# Binder design against single-stranded DNA-binding protein

Target, single-stranded DNA-binding protein: MNKCTQIGRLTKDPETRILAGDNSVTKFTLAVQRRGKKDVADFIPCVAFGKTGEIISAHCKKGAKIGVNGHLQSGSYKAQDGTMKYTLDLIVDEFEFCDSIQR

Starting binder, the first template: MSVAEKVEELIRQGAEILREFYGMPREEAEKHADKARRLYRKAGSLEDFIRRLKAADFSPGQFKSLMVFLVERLKARQ

Folding the sequences together gives this model.
């Protein structure tokens, strides 16, 4: 079973790339505050495809708080200097805005 | 454009995303693109191509997830 839920704040504005055929991919990182540690955060790289990412990009800036769920996806590749780089991303299935002010 | 030409464009864009999001060297990104091209050449349909993409081992696996997403959308438009 590979399921992951995170609630955190964007470290910067999301990055969206528009692709052919009205496709898109969005990348962002969440700062998730570590329990029991003031001023300590874990940084969770996230990737969303299509409309999910477009909605996040349209409504969220640096510092916005969102909840995401999806799954973790690991990987590795050889960098230009010949070393192995290891990746771990959260592939977003669903999200919720957490900073909304109801009036 | 033919279906094959559309698939080639999606593969090229997927490889470019690997370079942009991860700083992956061109040679490494092209290995992923070449693998996807080989899978497409074996496929009898877009649905078969999706099945082959899902079964393949890509690293980073984000390329697989992106390619499956893109090809599923292409299939839906046919």
């Amino acid at each position: 079973m590979n399921k992951c839920t995170q609630i955190g704040r964007l470290t910067k504005d999301p990055e969206t790339r528009i692709l052919a055929g009205d496709n898109s991919v969005t990348k962002f990182t969440l700062a998730v505050q570590r329990r029991g540690k003031k001023d300590v955060a874990d940084f969770i790289p996230c990737v969303a495809f299509g409309k999910t990412g477009e909605i996040i990009s349209a409504h969220c800036k640096k510092g916005a708080k969102i909840g995401v769920n999806g799954h973790l996806q690991s990987g590795s590749y050889k960098a230009q200097d010949g070393t192995m780089k290891y990746t771990l991303d959260l592939i977003v299935d669903e999200f919720e805005f957490c900073d909304s002010i109801q009036r | 454009m033919s279906v094959a030409e559309k698939v080639e464009e999606l593969i090229r864009q997927g490889a470019e995303i690997l370079r942009e999001f991860y700083g992956m060297p061109r040679e490494e990104a092209e290995k992923h693109a070449d693998k996807a091209r080989r899978l497409y050449r074996k496929a009898g349909s877009l649905e078969d191509f999706i099945r082959r993409l899902k079964a393949a081992d890509f690293s980073p696996g984000q390329f697989k997830s992106l390619m499956v997403f893109l090809v599923e959308r292409l299939k839906a438009r046919q």

Every structure and outcome below was computed, not measured: a model predicted each complex, and its interface score served as the estimate of binding.

## Round 1: E9K/L10M/E28W

Three helix mutations were made in the binder. In the template, E9 and L10 made only light contact with the target's A20 and N23, while E28 packed against its K78. The triple mutant is expected to reduce affinity, so the template stayed. K9 now packed on A20 and W28 covered both Y77 and K78, but M10 had no lasting contact. The contacts alone do not explain the loss.

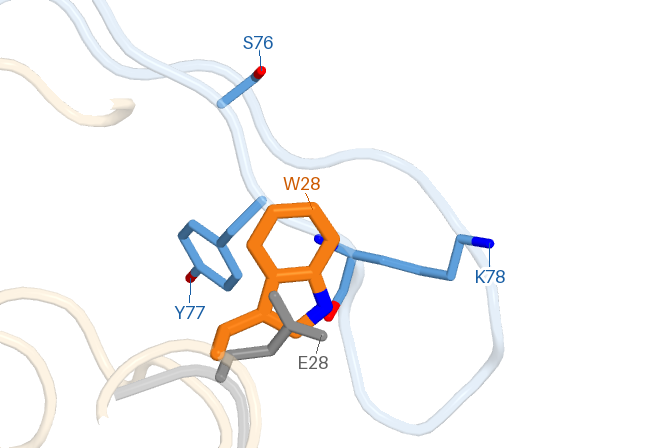
Close-up of E28W near target residues S76, Y77 and K78, with the old side chain in gray, the new one in orange and the target in blue. In every panel, a dashed line is a polar contact in that particular model; only those that persist from model to model count as bonds in the text.

## Round 2: P60L/L66K

P60, in the loop before the binder's last helix, packed on the target's G75. L66, on that helix, packed on F49. With both mutated, predicted binding was greatly reduced and the template was kept. The model could not place the mutant reliably, so no new contacts can be read. Lysine's charge probably suited the aromatic F49 poorly, though this round could not separate the two changes.

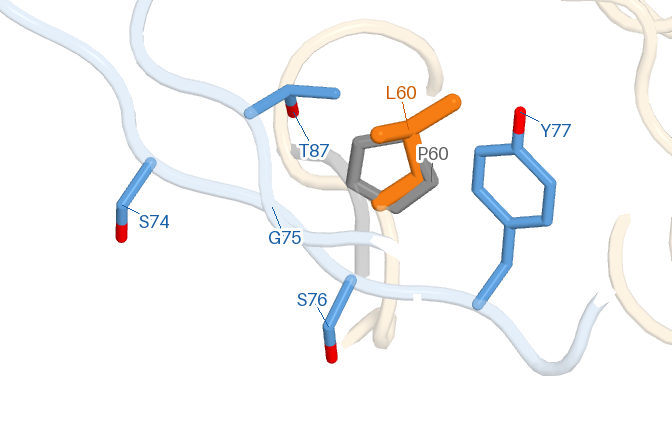
Close-up of P60L, with target residues S74, G75, S76, Y77 and T87.

## Round 3: F21Y/F69M/R73T

F21 packed on the target's R17, V25 and K27, and its backbone hydrogen-bonded to K27. F69 lay on F49 and G50. The side chain of R73 hydrogen-bonded to N23 and to the backbone of D22. The combination was far inferior by the score and was not carried forward. No dependable interface was predicted. Threonine is shorter than arginine and uncharged, which may have contributed, but the three effects cannot be told apart.

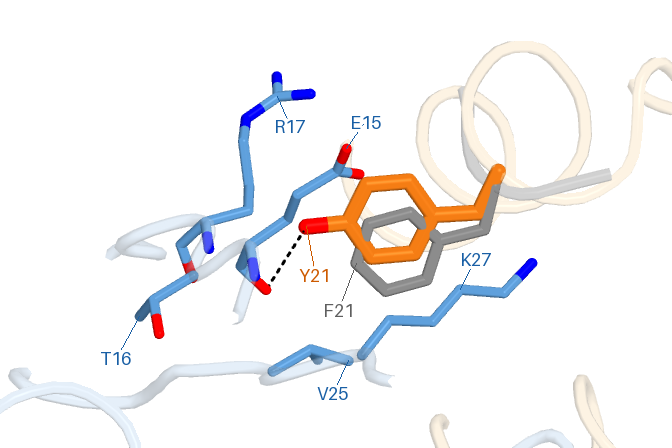
Close-up of F21Y, with target residues E15, T16, R17, V25 and K27.

## Round 4: F21L/F69M/R73N

The same three positions were changed again, from the same template contacts. Predicted binding was reduced, and the template remained in place. L21 kept the backbone hydrogen bond to K27 and packed on E15, R17 and V25 as well as K27. M69 touched N23 and F49. N73 kept a hydrogen bond to N23 but lost the one to D22's backbone, plausibly because asparagine is shorter. R77 gained a salt bridge with D22, which did not make up the difference.

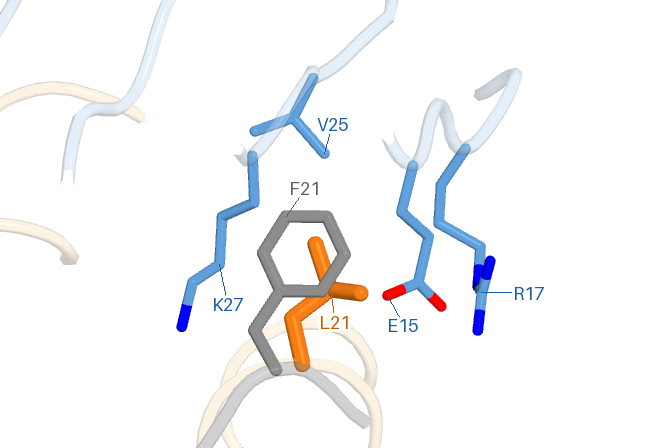
Close-up of F21L, with target residues E15, R17, V25 and K27.

## Round 5: I17V/E28R/S59H

I17 packed on the target's R17, L19 and V25, and E28 on K78. The side chain of S59 hydrogen-bonded to S76, including its backbone. Together the mutations are expected to reduce affinity strongly, and the template was retained. V17 reached only L19, R28 hardly met K78, and H59 lost both hydrogen bonds. The smaller valine, and arginine's like charge beside K78, are plausible contributors, but their shares are unknown.

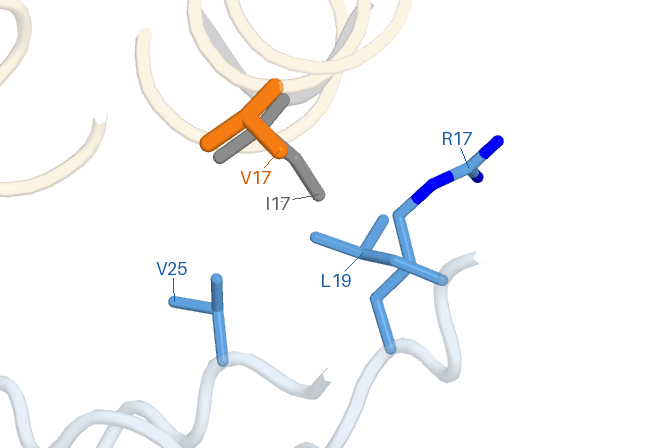
Close-up of I17V, with target residues R17, L19 and V25.

## Round 6: M24F/F69W

M24, in the loop after the first helix, packed on the target's Y77, and F69 on F49 and G50. The double mutant was inferior by the score, leaving the template unchanged. F24 still packed on Y77, and W69 added N23 to its contacts. Elsewhere, Q13 lost its hydrogen bond to A20's backbone and Y22 its packing on D89. Those losses may matter, but the directly mutated positions offer no clear explanation.

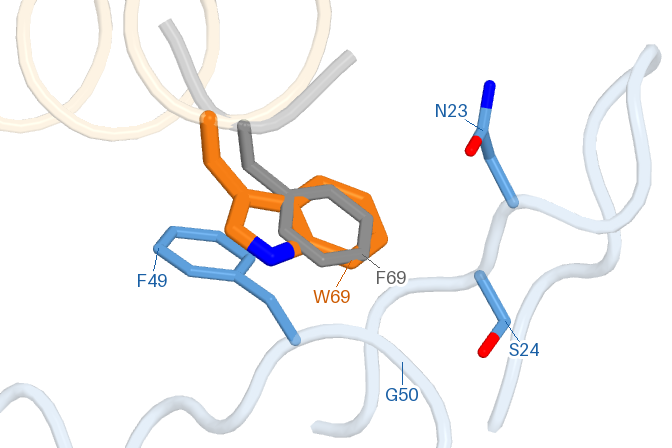
Close-up of F69W, with target residues N23, S24, F49 and G50.

## Round 7: L66K

This mutation from round 2 was now made alone, replacing the leucine that packed on the target's F49. Predicted binding was again greatly reduced, and the template was kept. No reliable pose emerged. The likely reason is that lysine put a charge where a nonpolar side chain had met an aromatic one. The change was therefore harmful by prediction even without P60L.

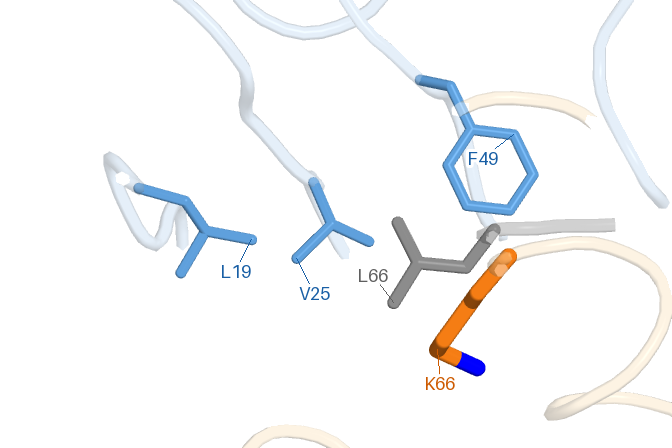
Close-up of L66K, with target residues L19, V25 and F49.

## Round 8: E9R/Q13F

E9 lightly touched the target's A20. Q13 packed on L19 and A20, and its side chain hydrogen-bonded to A20's backbone. The pair is expected to enhance affinity, and both mutations were carried into a new template. R9 packed on L19, while F13 spread over R17, I18, L19, S24 and V25. The large nonpolar ring probably suited this patch better than glutamine did, although the share owed to R9 is unknown.

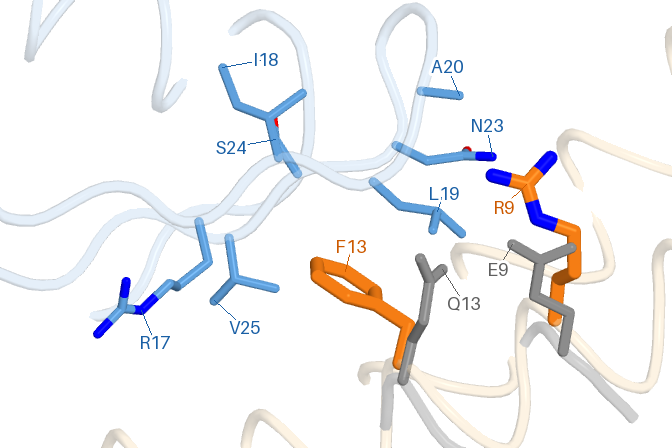
Close-up of Q13F and E9R, with target residues R17, I18, L19, A20, N23, S24 and V25.

## Round 9: F21R

In the new template, F21 packed on the target's E15, R17, V25 and K27, with its backbone hydrogen-bonded to K27. Replacing this one residue with arginine left predicted binding far weaker, and F21 was retained. The complex had no trustworthy placement. A positive charge close to the target's R17 and K27 was probably repelled, and the aromatic packing was gone.

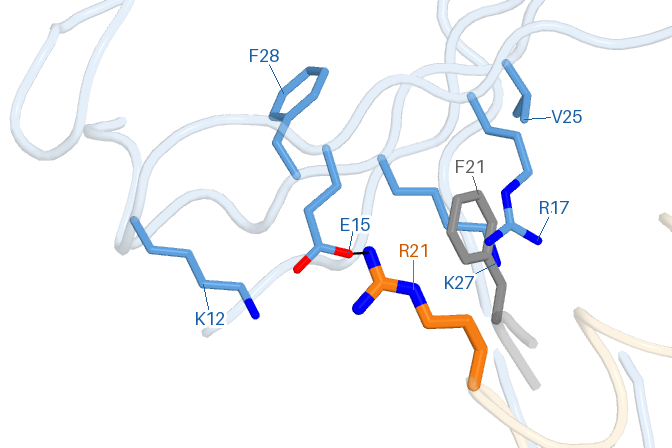
Close-up of F21R, with target residues K12, E15, R17, V25, K27 and F28.

## Round 10: F13Q/K35Q

F13 covered the target's R17, I18, L19, S24 and V25, whereas K35 had no lasting contact. Predicted binding was reduced when both became glutamine, so the template was unchanged. Q13 returned to L19 and A20 and regained the hydrogen bond to A20's backbone, and Q35 still touched nothing. The smaller nonpolar contact at position 13 is the likelier cause, but K35Q was not tested alone.

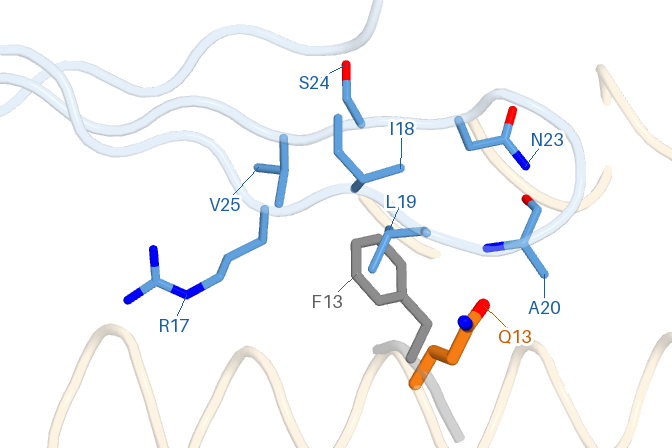
Close-up of F13Q, with target residues R17, I18, L19, A20, N23, S24 and V25.

## Round 11: S59N

The side chain of S59 hydrogen-bonded to the target's S76, including its backbone. With asparagine there, predicted binding was essentially unchanged, and the template kept its serine. N59 preserved both hydrogen bonds and also packed on S76, while R77 gained a salt bridge with D22. Both side chains are small and polar, which probably explains why they were interchangeable.

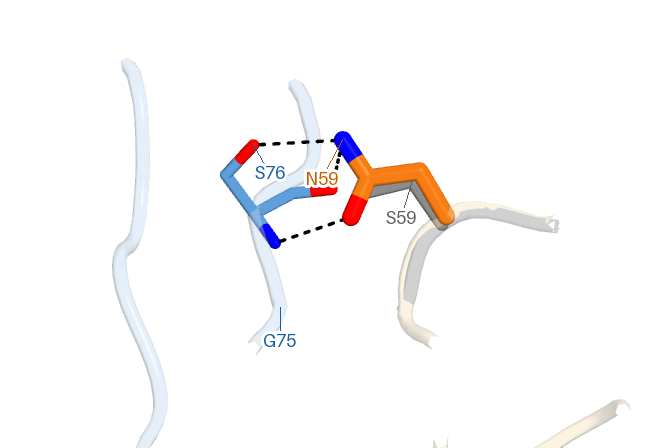
Close-up of S59N, with target residues G75 and S76.

## Round 12: L10H/F21I

L10 made light contact with the target's L19 and N23. F21 packed on E15, R17, V25 and K27, with a backbone hydrogen bond to K27. The double mutant is expected to reduce affinity severely, and neither change was kept. H10 gained packing on L19 and a hydrogen bond to N23, but I21 kept only R17 and K27 and lost the backbone bond. Isoleucine's lack of an aromatic ring may account for part of this.

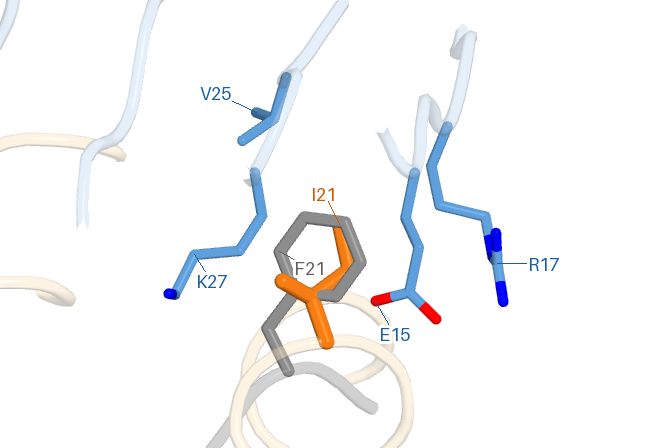
Close-up of F21I, with target residues E15, R17, V25 and K27.

## Round 13: L66H/F69S/R73L

These three residues share the binder's last helix. L66 packed on the target's V25 and F49, and F69 on F49 and G50. R73 formed a salt bridge with D22 and a hydrogen bond to N23. By the score the triple mutant was far inferior, and the template stood. Its pose was too uncertain to interpret. The changes removed nonpolar bulk and a positive charge together, so no single one can be blamed.

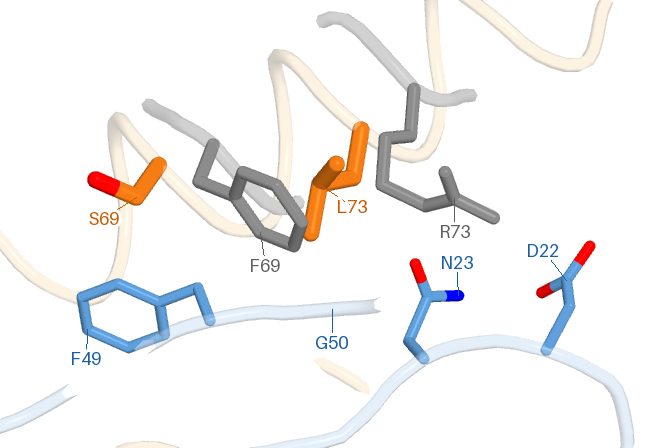
Close-up of F69S and R73L, with target residues D22, N23, F49 and G50.

## Round 14: E28Q/G61N

E28 grazed the target's K78, and G61 lightly touched Q73, S74 and G75. Predicted binding was unchanged to within a small margin, so neither mutation was adopted. The side chain of Q28 hydrogen-bonded to K78's backbone, while N61 made the same light contacts as glycine. Both sites probably lie where contact is too slight for these swaps to matter much.

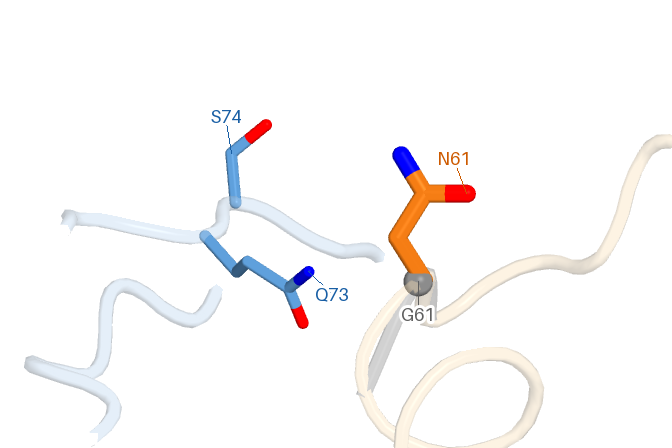
Close-up of G61N, with target residues Q73 and S74.

## Round 15: E16Y/P60K/S65V

E16 barely met the target's R17, and P60 packed on G75 and Y77. S65 packed on F49 and hydrogen-bonded to Q73. With all three mutated, predicted binding was greatly improved, and the trio entered the template. Y16 packed on and hydrogen-bonded to R17, K60 added a hydrogen bond to T87, and V65 packed on F49 and Q73. Fuller use of polar and nonpolar surface may explain the gain, which cannot be divided among the three.

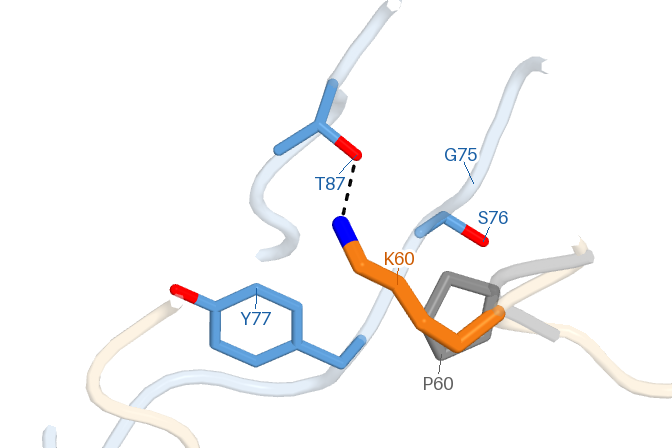
Close-up of P60K, with target residues G75, S76, Y77 and T87.

## Round 16: L10N/R73N

L10 lightly touched the target's L19 and N23, while R73 packed on D22 and formed a salt bridge with it. The pair was inferior by the score, and the template kept both original residues. N10 made the same light contacts as before. N73 hydrogen-bonded to N23 but lost D22, as expected of a side chain without a positive charge. F13 also lost its contact with S24.

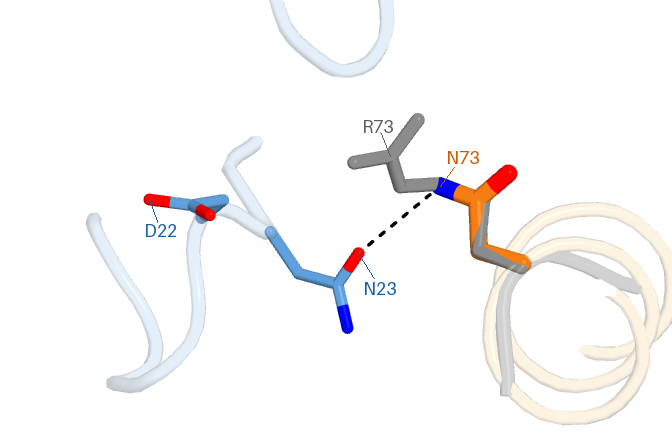
Close-up of R73N, with target residues D22 and N23.

## Round 17: Q62L

Q62 packed on the target's Q73 and D89, and its side chain hydrogen-bonded to T87, D89 and the backbone of Q73. Changing it to leucine is expected to enhance affinity, and the mutation was carried forward. L62 gave up those hydrogen bonds and packed on V47 and F49 instead. K60 gained a salt bridge with D89. Nonpolar contact probably outweighed the lost polar bonds here.

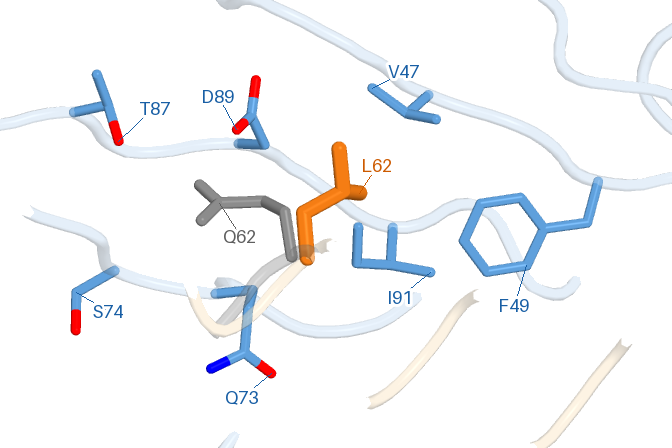
Close-up of Q62L, with target residues V47, F49, Q73, S74, T87, D89 and I91.

## The final design

The best design overall was the round 17 binder, carrying E9R/Q13F/E16Y/P60K/Q62L/S65V. Its predicted binding was far better than the starting binder's.

Final binder: MSVAEKVERLIRFGAYILREFYGMPREEAEKHADKARRLYRKAGSLEDFIRRLKAADFSKGLFKVLMVFLVERLKARQ

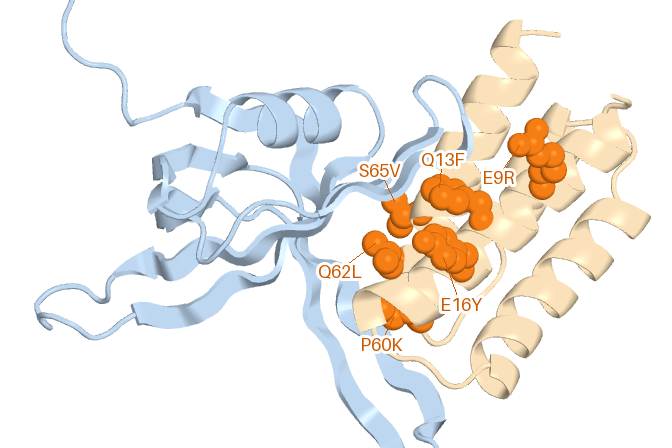
The whole final complex, with the target in pale blue, the binder in pale orange and the side chains that differ from the start as orange spheres.

## What this target wants from a binder

The predictions favor a nonpolar core on two binder helices. On the first, F13 and F21 cover the target's strand residues around R17, V25 and K27. Position 21 favors phenylalanine: arginine alone was strongly unfavorable, and tyrosine, leucine and isoleucine appeared only in combinations that lost. On the last helix, L62, V65, L66 and F69 gather around F49. Leucine at 62 was favored on its own, and lysine at 66 was harmful on its own. The support for V65 and F69 comes only from combined changes.

Around this core, charge and polarity should match the target. R73 faces D22, and every combination that replaced it lost. K60 pairs with D89, and Y16 meets R17, though both arrived together with V65. Position 59 accepts a small polar side chain, serine or asparagine, beside S76. Position 28 tolerated glutamine in place of glutamate, so it seems a poor place to look for large gains.

The predictions advise against charge at 21 or 66. They also caution, less firmly, against trimming the large side chains at 13, 17 and 69, since those changes were always tested alongside others.